# Editing a minibinder against a bacterial cyclic nucleotide-binding domain-containing protein

The target is a cyclic nucleotide-binding domain-containing protein from bacteria.

Target sequence: MRGAPVKALQRVPLFADLTKREVQQIARLFKERRFSSGETVIKEGSGGAAFFVIESGEATVFIRGKKHTTLKPDDYFGEIALIDEGTRMATITATSALVCYGLTFWDFRPLVEANGVIGWKLLQRMAKMLRDTRKE

Starting binder: MSKETAKRLKELFKIMEEILDMGNFRLAKFAFDFGKKVYKKNKGDDKELNEEFERRFAEFEAELEAAERRRQ

Here is the predicted structure of the unmutated complex.
Amino acid sequence: MRGAPVKALQRVPLFADLTKREVQQIARLFKERRFSSGETVIKEGSGGAAFFVIESGEATVFIRGKKHTTLKPDDYFGEIALIDEGTRMATITATSALVCYGLTFWDFRPLVEANGVIGWKLLQRMAKMLRDTRKE
Amino acid sequence: MSKETAKRLKELFKIMEEILDMGNFRLAKFAFDFGKKVYKKNKGDDKELNEEFERRFAEFEAELEAAERRRQ
């Protein structure tokens, strides 16, 4: 029962080439994170490499200090941080008591090593997403 | 090592080079470490193939080290 919601992960573009069973394996590796209202989840300009899926509560995304969007249960954020070395482009602040599941770049490594086919698919997808990001 | 795994490792070198050329040192290093573990887990008795992969890993490691120095 604990672990990231599989349905939410299936909607994440980074995992687009994975089977449901492969997504289930990934879901088990996410770690639960809890934040109080007002707490910073991700700070713009930091070098953090964390991907999050919201379980409960709300968080607000700020870009250059301006409210951009609100994250609700089953929304995700930060998948680009797993593939781009750049600094965070947004600050995320919890706007309620927040429970989410996080996967850091370094936590990502055991997920890749657990199944070579999963690791292969993710690396190919990451390279494609990085190419698409650069062309913008 | 199976033919499929060897094919995937060869493709991985292409991916690693592409990522490093785009300037993403962290992801290139991650892909390199992944490839080394796959190779170690699947290394067989084919001397020529082993020498080819080990040479390519060593060459890419040198590229990573050079790229790291330029970032500092």

All structures and binding effects described here are computer predictions, not measurements.

## Step 1: R8I

Binder R8, in helix 1, rests against target W120. Swapping it for isoleucine leaves predicted binding about the same, so the starting design remains the reference, the design to beat. I8 also touches W120, suggesting that this contact needs only a stretch of hydrocarbon.

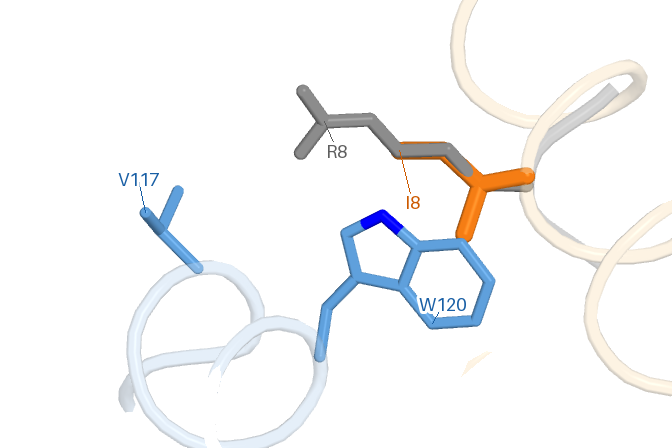
R8I near target V117 and W120, with the old side chain gray, the new one orange and target residues blue. These views use one predicted model apiece and draw its polar contacts as dashes; the text goes by what most predictions agree on, which may be fewer bonds.

## Step 2: N24S and F30L

Binder loop residue N24 hydrogen-bonds to the backbone of target I83 and touches E85 and L130. In helix 2, F30 lies against target F105, F108, R109, V112 and L123. Together, the edits are predicted to improve binding, and both enter the reference.

S24 keeps only target L130, L30 keeps F105 and L123, and binder I15 loses target Q124. These thinner contacts don't explain the gain, though leucine may fit the largely hydrophobic patch more easily than a rigid ring.

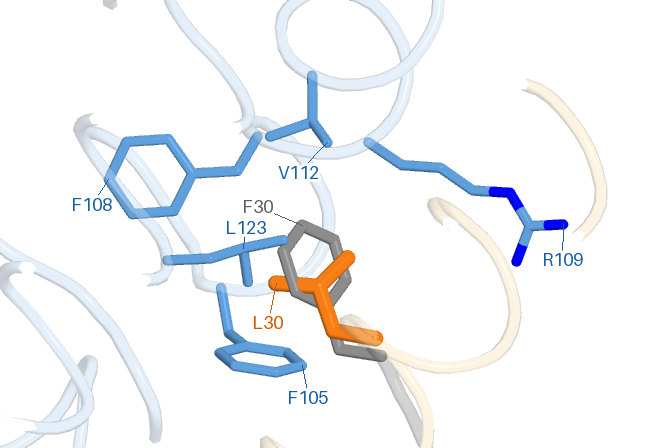
F30L among target F105, F108, R109, V112 and L123.

## Step 3: R8G and S24D

These edits replace binder R8, on target W120, and S24, on target L130. The variant ranks far worse and is dropped. No reliable bound structure emerges. Glycine may cost both packing and helix stability, while aspartate may be repelled by target D84 and E85.

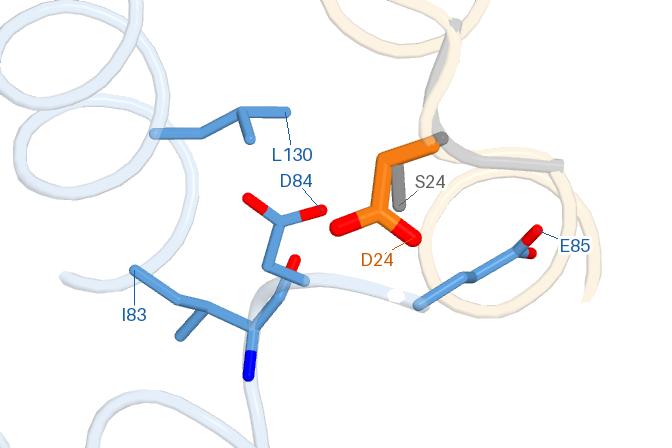
S24D placed on the reference pose, beside target I83, D84, E85 and L130.

## Step 4: M22L and K37N

M22, in helix 1, touches target L130, R131 and R134, and its backbone hydrogen-bonds to R134. K37, in helix 2, forms a salt bridge with target E113. The pair of edits is computed to be favorable and is carried forward.

L22 preserves methionine's contacts, while N37 trades the salt bridge for a hydrogen bond to the E113 backbone. Leucine may offer the same packing with less flexibility to lose, but neither edit is tested alone.

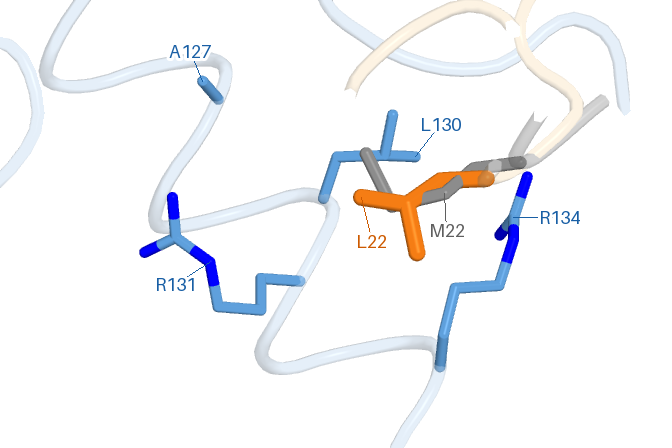
M22L beside target A127, L130, R131 and R134.

## Step 5: E18W and A31T

In helix 1, E18 makes a salt bridge with target R131, and in helix 2, A31 sits against target L123. With both replaced, the binder is predicted to bind much more weakly, so the reference stands.

The variant cannot be placed with confidence. Losing the charge pair could be responsible, as could forcing a β-branched threonine into a close helical contact.

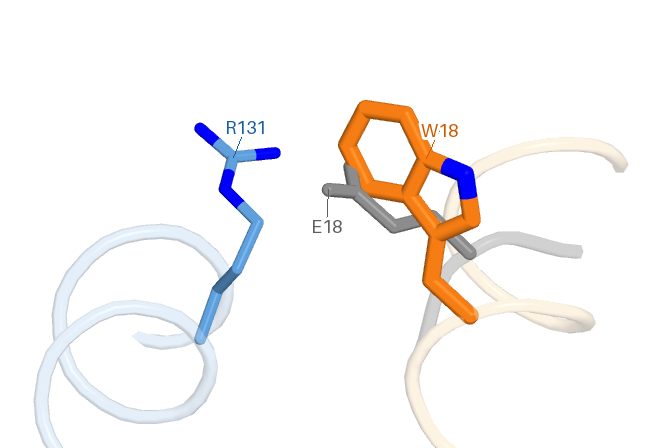
E18W next to target R131.

## Step 6: E11M, E18Q and L30V

Binder E11, in helix 1, touches target W120, and E18 pairs with target R131. Binder L30 now contacts target F105, R109, V112, E113 and L123. This combination is computed to be strongly unfavorable and is discarded.

Its pose is too uncertain to read contacts from. Plausibly, neutral glutamine holds R131 less well and valine is too short for the patch; the effect of E11M is unclear.

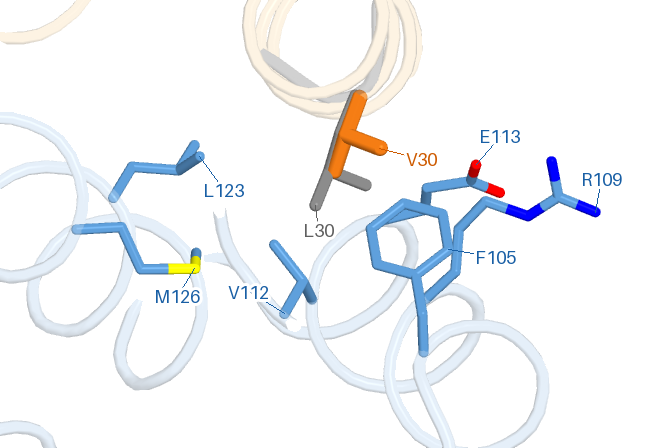
L30V placed on the reference pose, among target F105, R109, V112, E113, L123 and M126.

## Step 7: S24Y, F34S and N37R

In the reference, S24 touches target L130 and hydrogen-bonds to the I83 backbone. F34, in helix 2, covers target E113, G116, G119, W120 and L123, while binder N37 bonds to the E113 backbone. The edits are predicted to weaken binding greatly, and none is kept.

The binder shifts. Y24 meets target I83 and L130, S34 hydrogen-bonds to target W120 and the V112 backbone, and R37 leans on target E113. Binder E11 and I15 both lose W120. Target glycines probably leave room for a broad ring that serine cannot replace, although the other edits may contribute.

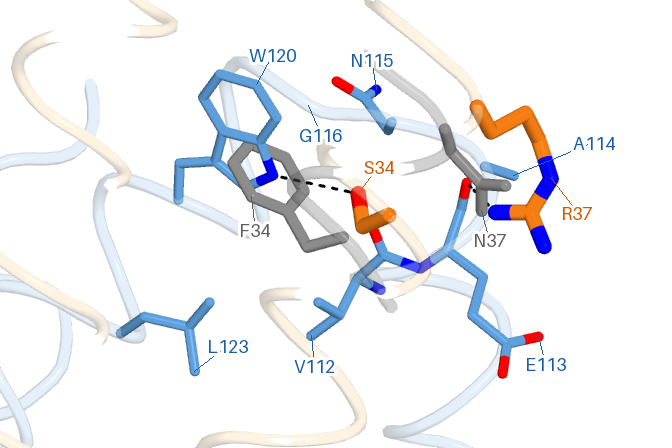
F34S and N37R near target V112, E113, G116, W120 and L123.

## Step 8: L30M

Only binder L30 changes, at its site against target F105, R109, V112, E113 and L123. Methionine ranks worse, so leucine stays. M30 reaches target M126 but loses E113 and L123. Since both side chains are hydrophobic, shape or flexibility probably makes the difference.

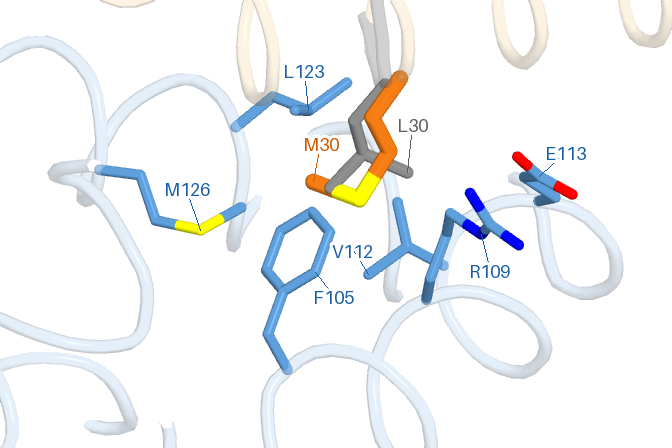
L30M among target F105, R109, V112, E113, L123 and M126.

## Step 9: R8I

Binder R8, still on target W120, becomes isoleucine again, this time in the updated reference. Predicted binding is essentially unchanged, and R8 stays. I8 maintains the W120 contact, while binder D33 loses touch with target E113 to no evident effect.

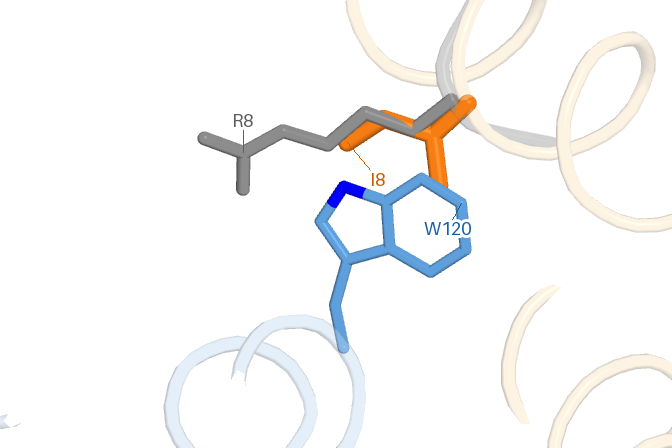
R8I beside target W120.

## Step 10: D33K

D33, in helix 2, lies against target E113, another negatively charged residue. The lysine variant is predicted to bind more tightly and becomes the reference. K33 touches E113 without forming a salt bridge, so relief of repulsion is the likely explanation.

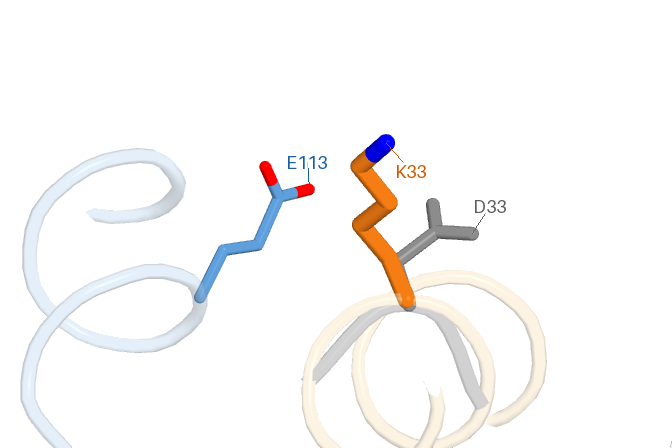
D33K next to target E113.

## Step 11: F25N and L30Q

F25, at the start of helix 2, only grazes target E85, whereas binder L30 occupies the patch around target F105, V112 and L123. The edits are predicted to impair binding severely and are set aside.

There is no dependable model of this complex. Glutamine is the likelier culprit, since burying an amide among hydrophobic groups costs hydrogen bonds to water.

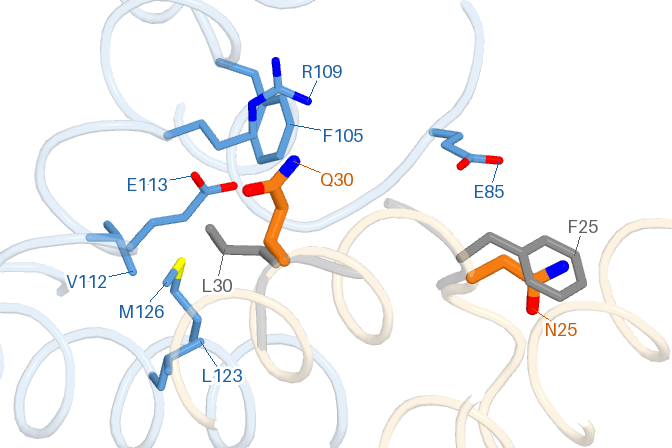
L30Q and F25N placed on the reference pose, near target E85, F105, V112 and L123.

## Step 12: I19V, F25I and K33G

I19, in helix 1, contacts target A127 and L130. Binder F25 brushes target E85, and K33 rests on target E113. This variant ranks better, and all three edits join the reference.

V19 and I25 keep their predecessors' contacts, while G33 scarcely reaches E113. Binder L27 gains target L130, and binder L30 gains target M126, so the helices may settle more snugly, though no single edit can be credited. Glycine's acceptability fits the idea that removing the acid at position 33 is what helps.

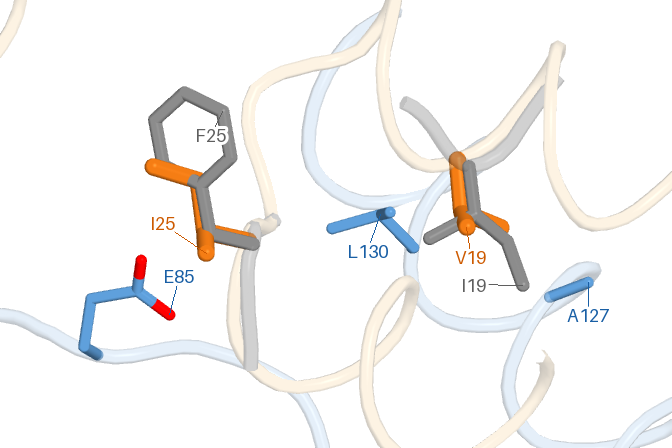
I19V and F25I with target E85, A127 and L130.

## Step 13: V19S, I25H and L27F

Binder V19 touches target A127 and L130, I25 skims target E85, and L27, in helix 2, contacts target M126 and L130. The set is computed to be unfavorable, leaving the reference in place.

S19 hardly reaches L130, and H25 stays peripheral. F27 spreads over target I83, L123, M126 and A127 but leaves L130. Poorer hydrophobic cover of L130 may outweigh the ring's new contacts.

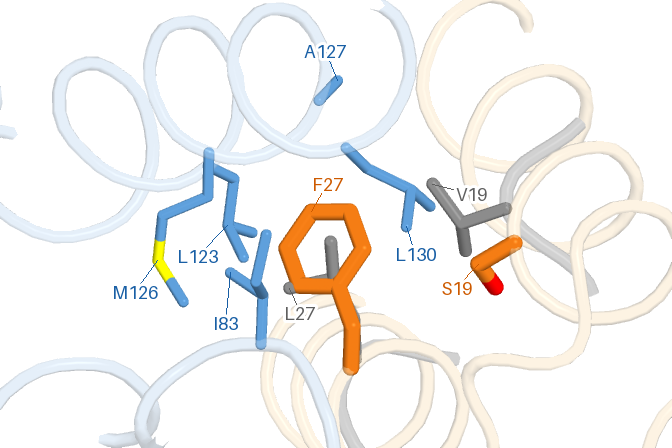
L27F and V19S near target I83, L123, M126, A127 and L130.

## Step 14: E18A, L30N and N37E

Binder E18 pairs with target R131, L30 fills the patch around target F105 and L123, and N37 bonds to the target E113 backbone. Much weaker binding is predicted for this variant, which is dropped.

No convincing pose is found. Each edit could hurt: alanine removes a salt bridge, asparagine puts a polar group in a greasy site, and glutamate brings negative charge toward E113.

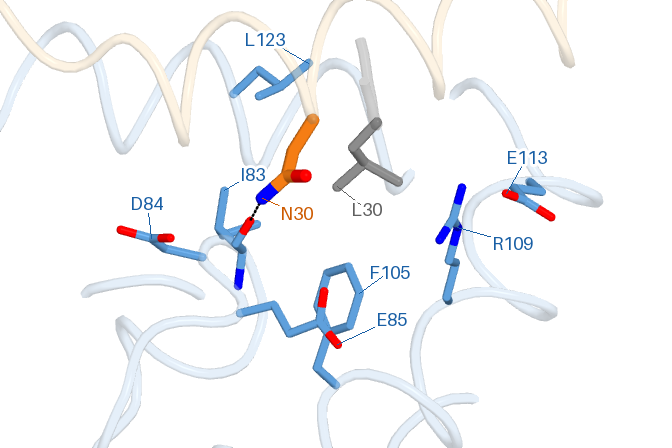
L30N with target I83, D84, E85, F105, R109, E113 and L123.

## Step 15: K29R, L30F and A31T

Along helix 2, K29 grazes target E113, L30 contacts target F105, R109, V112, E113, L123 and M126, and A31 meets L123. The result ranks far worse, so the reference holds.

R29 makes no stable contact, F30 gains target F108 but loses E113 and M126, and T31 stays on L123. Binder L27 also loses target L130, and binder F34 loses E113. Added bulk at positions 30 and 31 may prop the helix away from the surface.

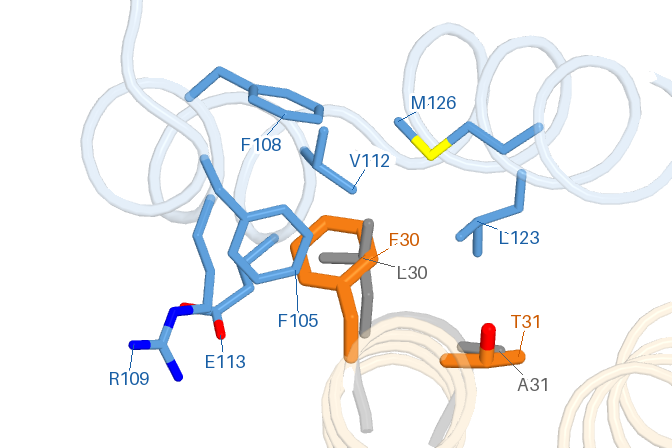
L30F and A31T among target F105, F108, V112, L123 and M126.

## Step 16: S24Y and R71H

Binder S24 bonds to the target I83 backbone and touches L130, while R71, in helix 3, forms a salt bridge with target E85. These edits are computed to be highly unfavorable and are not kept.

Y24 touches target D84 and L130 without serine's hydrogen bond, and H71 has no lasting contact. Binder L27 gains a backbone bond to I83, but binder L22 loses its target R131 contact and R134 hydrogen bond. Loop crowding, the missing salt bridge or both could be responsible.

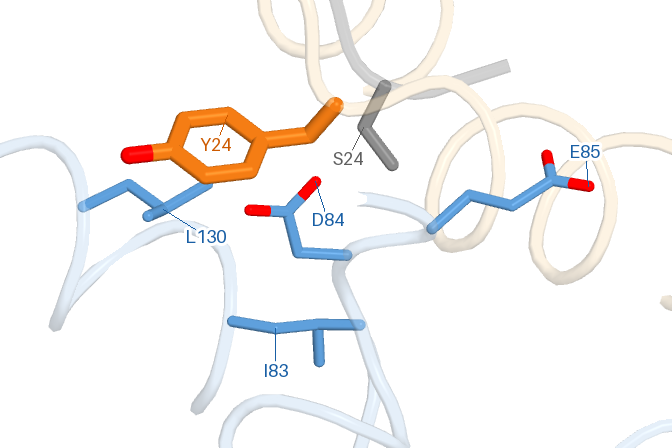
S24Y beside target I83, D84, E85 and L130.

## Step 17: I15T and L22N

In helix 1, I15 rests on target W120, and L22 on target L130, R131 and R134. The edits are predicted to weaken binding sharply, and the reference is retained.

T15 leaves W120 and only brushes target Q124 and A127. N22 keeps L130 and R134, but neither it nor binder E18 now packs against R131. The smaller, polar side chains probably cover this target helix less well.

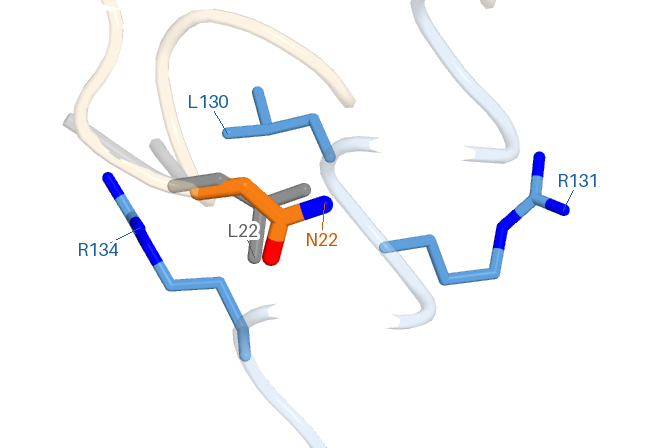
L22N near target L130, R131 and R134.

## Step 18: R8K

Lysine replaces binder R8 against target W120, preserving the charge. The edit is computed to be roughly neutral, so arginine remains. K8 touches W120 too, again suggesting that several side chains can supply this contact.

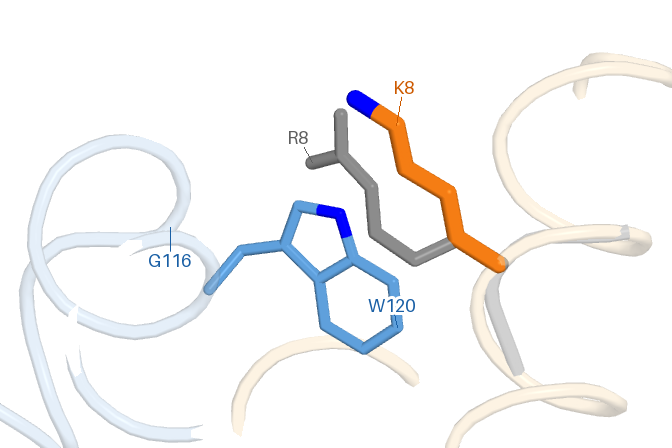
R8K beside target G116 and W120.

## What this target wants from a binder

The best design is the reference from step 12, which ranks far better than the start. It carries I19V, M22L, N24S, F25I, F30L, D33G (by way of lysine) and K37N.

Final binder: MSKETAKRLKELFKIMEEVLDLGSIRLAKLAFGFGKNVYKKNKGDDKELNEEFERRFAEFEAELEAAERRRQ

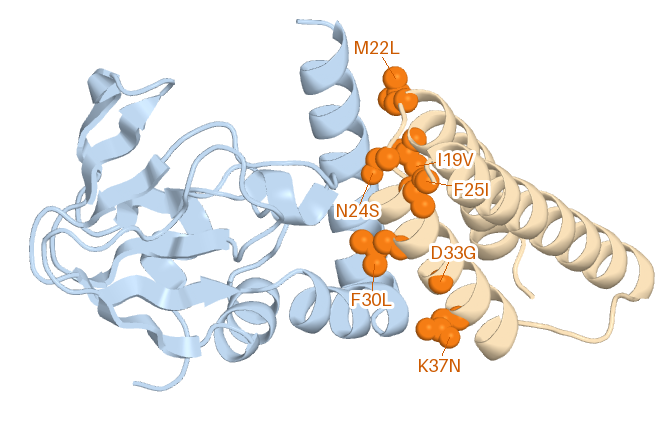
The final complex, with the target pale blue, the binder pale orange and side chains that differ from the start as orange spheres.

The predictions favor a closely fitted hydrophobic face. Binder L30 sits among target F105, V112, L123 and M126, flanked by binder L27, a small A31 and an aromatic F34 over target G116 and G119. On helix 1, L12 and I15 meet target W120, while V19 and L22 cover target L130. Position 8 accepts arginine, lysine or isoleucine about equally.

Around that face, the favored design pairs binder E18 with target R131 and binder R71 with target E85. Compact, neutral S24 and N37 hydrogen-bond to the target backbone at I83 and E113. Binder R26 and K41, never edited, do so at A81 and A114.

Single edits argue against aspartate at binder position 33 and methionine at 30. Less directly, because the edits come in groups, the predictions disfavor polar residues at 15, 19, 22, 30 and 34, extra bulk at 27, 30 and 31, tyrosine or aspartate at 24, and losing either remaining salt bridge.